The target is a DUF1284 domain-containing protein from Candidatus Methanoperedenaceae, possibly just one domain of it.

Target sequence: MIPKLRGHHLICLHFFKGEGYSEEFIKNIYNVLKNQKMKVADGADDICTKCPNLVEGKCASREYSDEDIRAQDTEALRLLELEPGMVVGWQNIAEMLPPILDEWRARFCNECKYSKVCFG

Starting nanobody, numbered sequentially rather than by an antibody scheme: DVQLVESGGGSVQAGGSLRLSCAASGRISHLRVLAWFRQAPGKEREFVVAIDVLTDEISYADSVKGRFTISVDNAKDTVYLQMNSLKPEDTAVYYCAANRRRSYRESDIAYWGLGTQVTVSS

This is the structural model for those sequences.
């Protein structure tokens, strides 16, 4: 099966350094990232299924609401010019990142203390 | 910048096959869409096929669907157009096209080749 990744995971997990909420969460990320292709998800994805903050299909933390995270997803998909349901090559996304990364980092990475994959 | 050089054009009888090549060079690492267009004498340039290299999605013009196939060889930085079951109405100059954006509208295309002639005789 092709794993599903939400918008901000398509960018941030290219910088994943093995840090996350739990050992199970981290292992799930590694397993997902072994795949060559990913399906663009709308909302909670296959990373989220092992996230302790996932409640009733919504992801929330002390610093980020589900709406905040979905806004990040929307912007990621706008910058990558992708839509939910599309299937993408994982390595091909890495090649598309340089032209958009400065804008992405300026908007989201400077304050992202709880998304350890963004500091990758 | 990006340079696109087509080759493989020529003359063929109806029902025949040709394979066009487009060698890409320059700053090609961020290209999003690779496409072929064509322009018959006295007509406007028209879309033939495009591939979105991020998603592998391919879009064919209705007039060529099932007869033409686009493919990419990343090792050679070359895009191909395999043209089978050629018809006289396929006679045109064929242009390789590329874009850094996810669009294959003619007006949005950033890079064009110089074209290669394909002539299909009865």
């Amino acid at each position: 099966m092709i794993p599903k990744l939400r918008g901000h995971h398509l960018i941030c997990l290219h910088f994943f350094k093995g840090e996350g909420y739990s050992e199970e969460f981290i292992k799930n990320i590694y397993n997902v990232l072994k795949n060559q292709k990913m399906k663009v998800a709308d909302g909670a994805d296959d990373i989220c299924t092992k996230c302790p903050n996932l409640v009733e299909g919504k992801c929330a933390s002390r610093e980020y609401s589900d709406e905040d995270i979905r806004a990040q997803d929307t912007e990621a998909l706008r910058l990558l010019e992708l839509e939910p349901g599309m299937v993408v090559g994982w390595q091909n996304i890495a090649e598309m990142l340089p032209p958009i990364l400065d804008e992405w980092r300026a908007r989201f990475c400077n304050e992202c203390k709880y998304s350890k994959v963004c500091f990758g | 910048d990006v340079q696109l050089v087509e080759s493989g054009g020529g003359s063929v009888q109806a029902g025949g096959s040709l394979r066009l090549s487009c060698a890409a060079s320059g700053r090609i690492s961020h290209l999003r869409v690779l496409a072929w267009f064509r322009q018959a004498p006295g007509k406007e340039r028209e879309f033939v096929v495009a591939i979105d290299v991020l998603t592998d999605e391919i879009s064919y013009a209705d007039s060529v669907k099932g007869r033409f196939t686009i493919s990419v060889d990343n090792a050679k930085d070359t895009v191909y157009l395999q043209m089978n079951s050629l018809k006289p109405e396929d006679t045109a100059v064929y242009y390789c096209a590329a874009n850094r954006r996810r669009s294959y509208r003619e007006s949005d295309i950033a890079y064009w080749g110089l074209g290669t002639q394909v002539t299909v005789s009865s």

Every structure and every effect on binding described here is a computed prediction, not a measurement.

The first mutant is Arg101→Lys, in the binder's CDR3, where the arginine lies against target Glu81 and forms a salt bridge with it. With lysine, the binder is predicted to be a far weaker hit than the starting design, which remains the incumbent. No reliable binding mode emerges. The charge is preserved, so the likely loss is arginine's reach and its flat guanidinium group, which can meet a carboxylate with two hydrogen bonds.

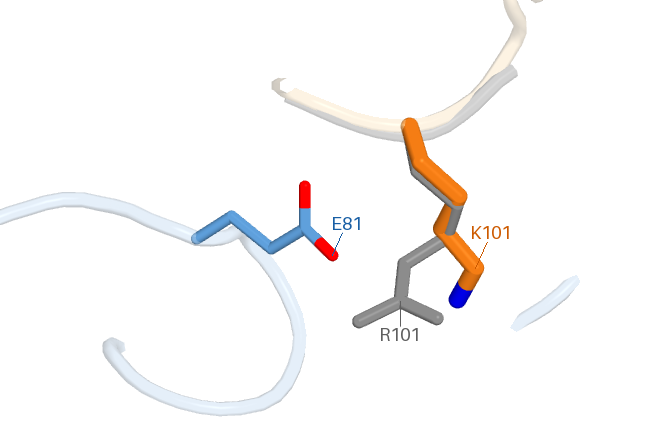
Arg101→Lys beside target Glu81, with the old side chain in gray, the new one in orange and the target in blue. Only one of the repeated predictions is pictured each time, with dashes for its possible hydrogen bonds; only those that persist from model to model count as bonds in the text.

Next is Thr55→Glu in CDR2, where the threonine only grazes target Leu82, Met86, Val87 and Val88. Once glutamate is in the sequence, predicted affinity is much lower, and the binder has no convincing placement. Putting a charge beside these nonpolar side chains is probably costly, though threonine may also matter to the loop's shape.

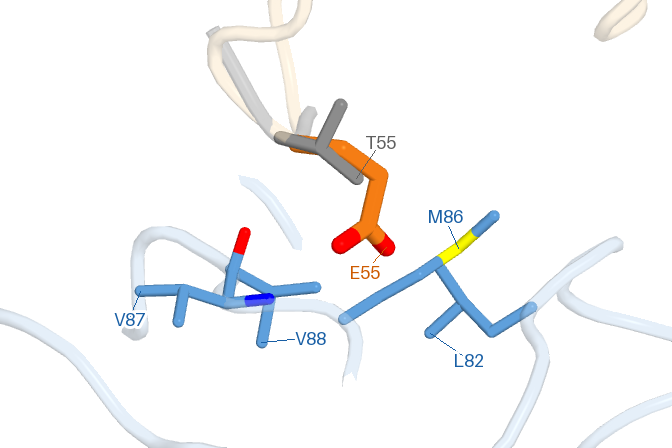
Thr55→Glu laid onto the earlier pose, near target Leu82, Met86, Val87 and Val88.

Asp56→Phe, also in CDR2, replaces a residue that makes a salt bridge with target Lys37. Here modelled binding improves, and the mutant becomes the incumbent. The phenylalanine rests against Lys37 and Gly89 of the target. An exposed salt bridge often earns little because water competes for both partners, so a ring covering lysine's hydrocarbon stem and the open surface at a glycine is plausibly worth more.

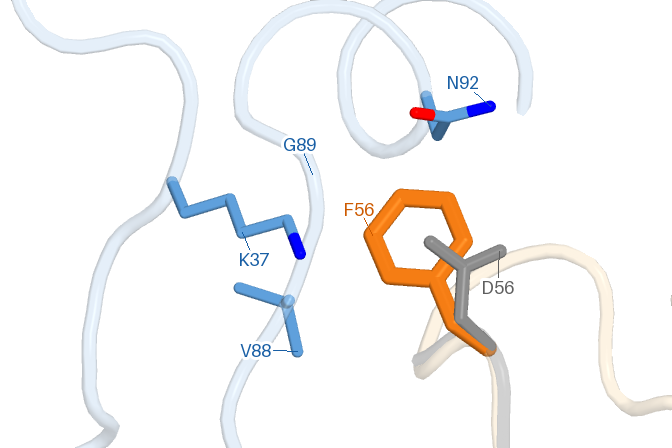
Asp56→Phe with target Lys37, Val88, Gly89 and Asn92.

Arg32→Val changes a CDR1 residue that hydrogen bonds to the backbone of target Leu80 and Glu81 and leans on target Met96. Predicted engagement of the target falls sharply, leaving no credible complex. Valine is short and has no side-chain hydrogen bond donors, so it presumably cannot hold that stretch of backbone.

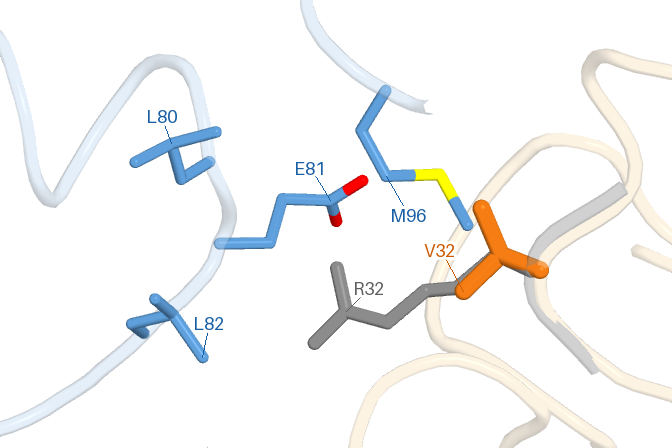
Arg32→Val laid onto the earlier pose, with target Leu80, Glu81, Leu82 and Met96.

Leu54→Trp alters a CDR2 residue nestled among target Leu82, Val88, Asn92, Ile93 and Met96, with a backbone-to-backbone hydrogen bond to target Gly89. The tryptophan mutant is computed to be a far weaker hit than the incumbent. It finds no dependable position on the target, most likely because the rigid double ring is too large for this hydrophobic pocket.

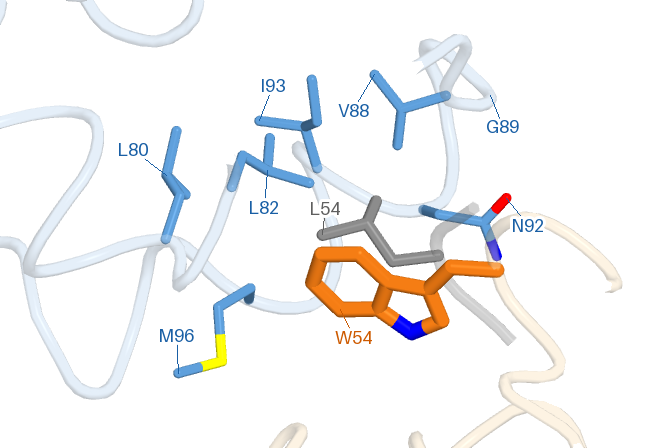
Leu54→Trp among target Leu80, Leu82, Val88, Gly89, Asn92, Ile93 and Met96.

Thr55→Gly removes the side chain that brushes target Leu82 and Met86 through Val88. With glycine in place, expected affinity is much lower, and the docking becomes uncertain. Such light contacts hardly explain a loss this large. Since glutamate also fares badly, my inference is that the small, branched threonine helps hold CDR2 in shape.

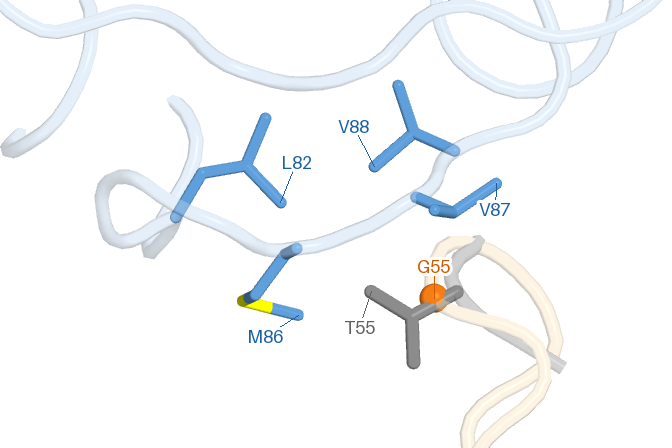
Thr55→Gly near target Leu82, Met86, Val87 and Val88.

Val53→His is at a CDR2 position whose backbone hydrogen bonds to target Asn92. The predicted consequence is that binding improves, so histidine joins Phe56 in the incumbent. The bond to Asn92 survives, and over in CDR1 the binder's Ser29 now touches and hydrogen bonds to target Glu95. The benefit may be indirect, with the larger ring nudging the neighboring loop toward the target's helix.

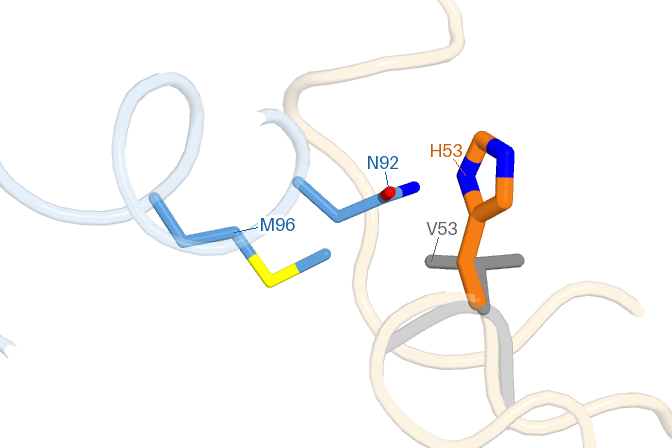
Val53→His with target Asn92 and Met96.

Arg102→Ile concerns a CDR3 residue that lies against target Glu81 and Met86 and hydrogen bonds to Glu81 through its own backbone. Modelled engagement by this variant wanes steeply. Isoleucine still touches Glu81, but the hydrogen bond and the Met86 contact are gone. Arginine's length probably lets it reach the methionine while keeping the backbone well placed, and its charge suits the nearby glutamate.

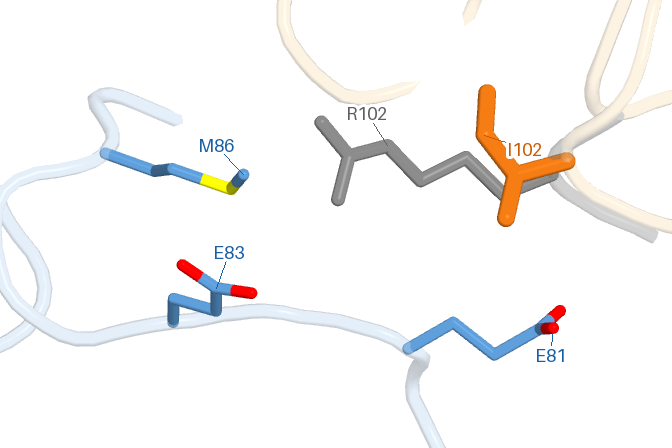
Arg102→Ile with target Glu81, Glu83 and Met86.

Leu54→Met returns to the pocket where leucine contacts target Leu82, Val88, Asn92, Ile93 and Met96 and pairs with the Gly89 backbone. This binder is predicted to be a stronger hit than the incumbent and takes its place. Methionine keeps all of those interactions except the Asn92 contact, and the binder's His53 now settles against target Met96. A slim, flexible chain can probably adapt to the pocket in a way that branched leucine and bulky tryptophan cannot.

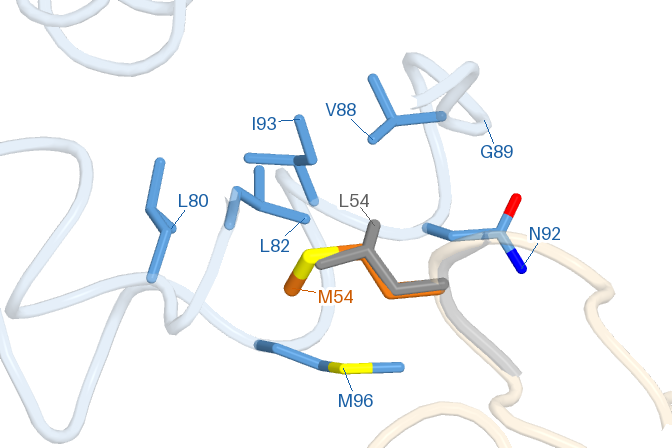
Leu54→Met among target Leu80, Leu82, Val88, Gly89, Asn92, Ile93 and Met96.

Ala110→Ser is in CDR3, at a position with no lasting contact with the target. Once serine is in, computed affinity is about the same, and the incumbent stays. Serine makes no steady contact either, so its hydroxyl apparently has little to contribute.

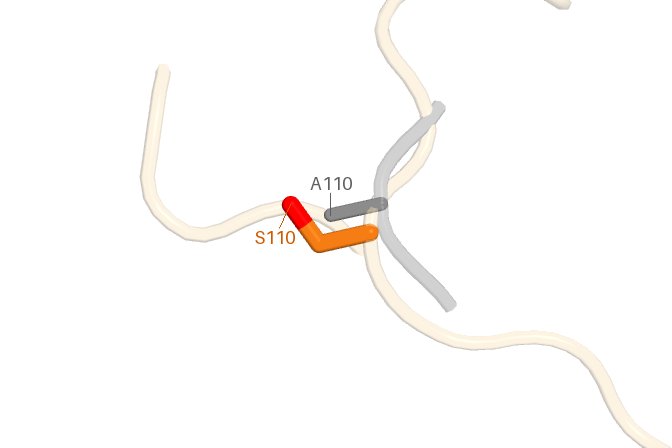
Ala110→Ser, with no target residue close enough to draw.

Thr55→Val swaps a hydroxyl for a methyl on the residue that skims target Leu82, Met86, Val87 and Val88. Binding worsens in the prediction. Valine makes firmer contact with Met86, but the binder's Met54 loses its contact with target Val88. Keeping threonine's shape seems to preserve the overall pose, while losing its hydroxyl may shift the loop enough to disturb the pocket next door.

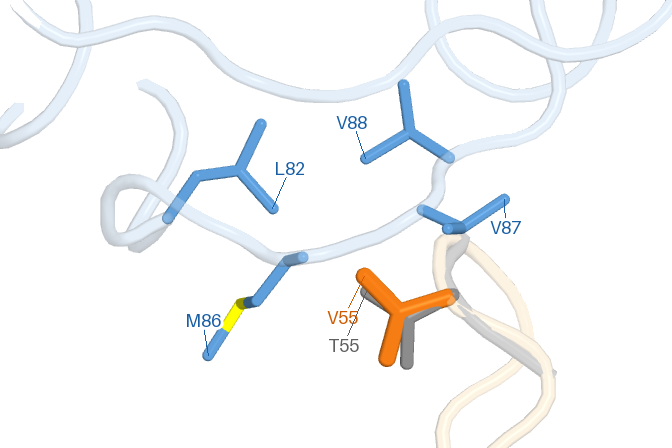
Thr55→Val near target Leu82, Met86, Val87 and Val88.

Arg32→Tyr puts an aromatic ring where arginine bonds to the backbone of target Leu80 and Glu81 and rests on Met96. Engagement is expected to drop sharply, and no trustworthy arrangement of the two proteins appears. Tyrosine has more length than valine, but a single hydroxyl on a stiff ring is probably a poor substitute for arginine's several donors.

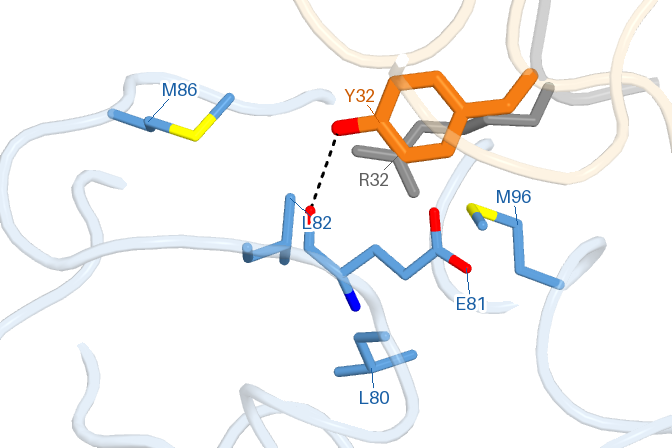
Arg32→Tyr with target Leu80, Glu81, Leu82, Met86 and Met96.

Thr55→Ile places a larger branched side chain where threonine lightly meets target Leu82 and Met86 through Val88. The result is a weaker predicted hit than the incumbent. Isoleucine presses on target Met86 and Val88, yet the binder's Met54 again loses Val88. As with valine, more hydrophobic contact at position 55 appears to come at its neighbor's expense.

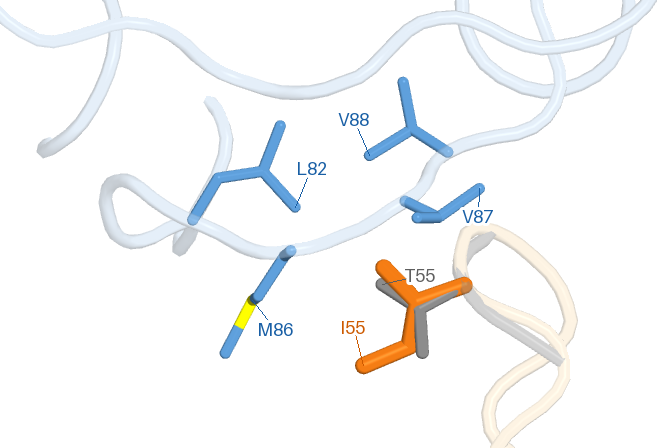
Thr55→Ile near target Leu82, Met86, Val87 and Val88.

Leu31→Arg changes a CDR1 residue that makes only glancing contact with target Met96. With arginine there, modelled affinity is lower. The new side chain is just as marginal against Met96, so the contacts do not explain the decline.

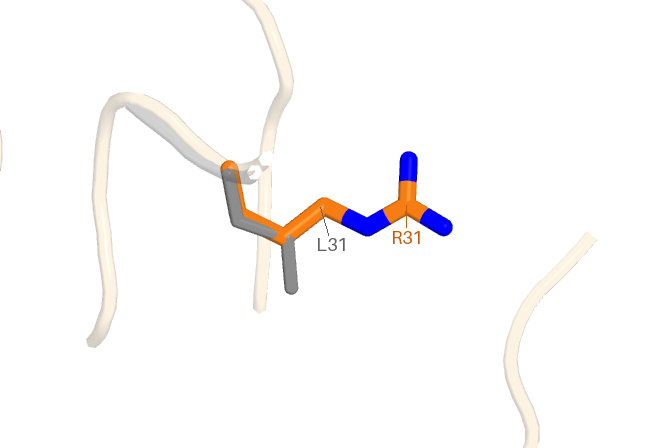
Leu31→Arg, with no target residue close enough to draw.

Arg32→Met again replaces the residue that bonds to the backbone of target Leu80 and Glu81 and touches Met96. Predicted binding worsens greatly, with no well-defined complex. Methionine is long and flexible but cannot donate a side-chain hydrogen bond. Taken with valine and tyrosine, this suggests that the guanidinium group is what the site needs.

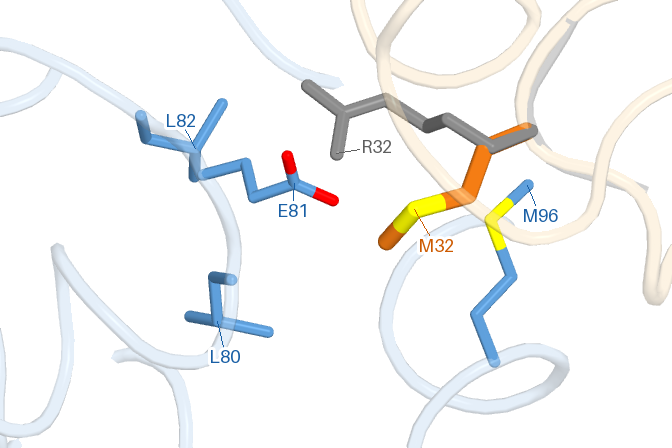
Arg32→Met laid onto the earlier pose, with target Leu80, Glu81, Leu82 and Met96.

Arg100→Gln removes a charge from a CDR3 position that has no consistent contact with the target. Computed engagement persists essentially unchanged, and the incumbent is kept. Glutamine also stays clear of the target, which probably explains why this arginine is replaceable when Arg101 and Arg102 are so sensitive.

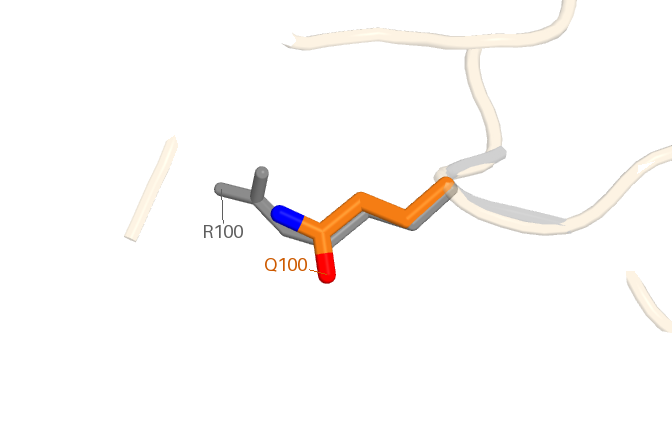
Arg100→Gln, with no target residue close enough to draw.

The best design overall carries Val53→His, Leu54→Met and Asp56→Phe, all in CDR2. It is predicted to bind far better than the starting nanobody, and its interface is modelled with confidence.

Final sequence: DVQLVESGGGSVQAGGSLRLSCAASGRISHLRVLAWFRQAPGKEREFVVAIDHMTFEISYADSVKGRFTISVDNAKDTVYLQMNSLKPEDTAVYYCAANRRRSYRESDIAYWGLGTQVTVSS

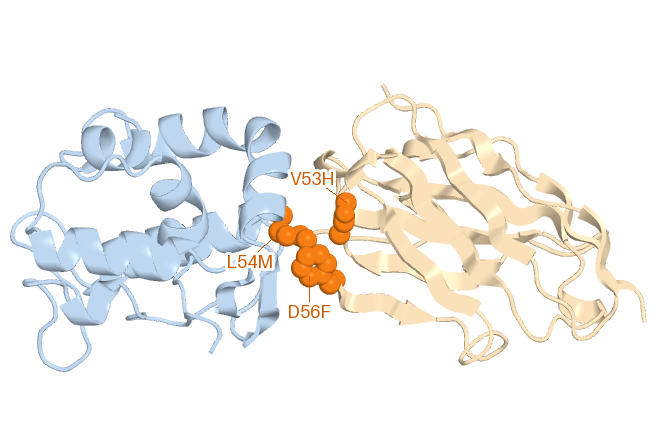
The whole final complex, with the target in pale blue, the binder in pale orange and the side chains that differ from the start as orange spheres.

For this target, the predictions favor a set of arginine anchors beside a snug hydrophobic contact. The binder's Arg32 holds the backbone of target Leu80 and Glu81, Arg101 pairs with Glu81, and Arg102 spans Glu81 and Met86. Position 54 does best with flexible methionine in the pocket formed by target Leu82, Val88, Ile93 and Met96, its backbone bonded to Gly89. Around it, the models prefer phenylalanine at 56 over target Lys37, Gly89 and Asn92, threonine at 55, and histidine at 53 against Asn92 and Met96. In that arrangement the binder's Ser29 and His30 both hydrogen bond to target Glu95.

The predictions argue against replacing the anchoring arginines, even with lysine at 101, and against tryptophan at 54 or arginine at 31. They also disfavor making position 55 charged, more hydrophobic or glycine. Binder positions 100 and 110 sit off the interface and tolerate the mild changes tried, without a predicted gain.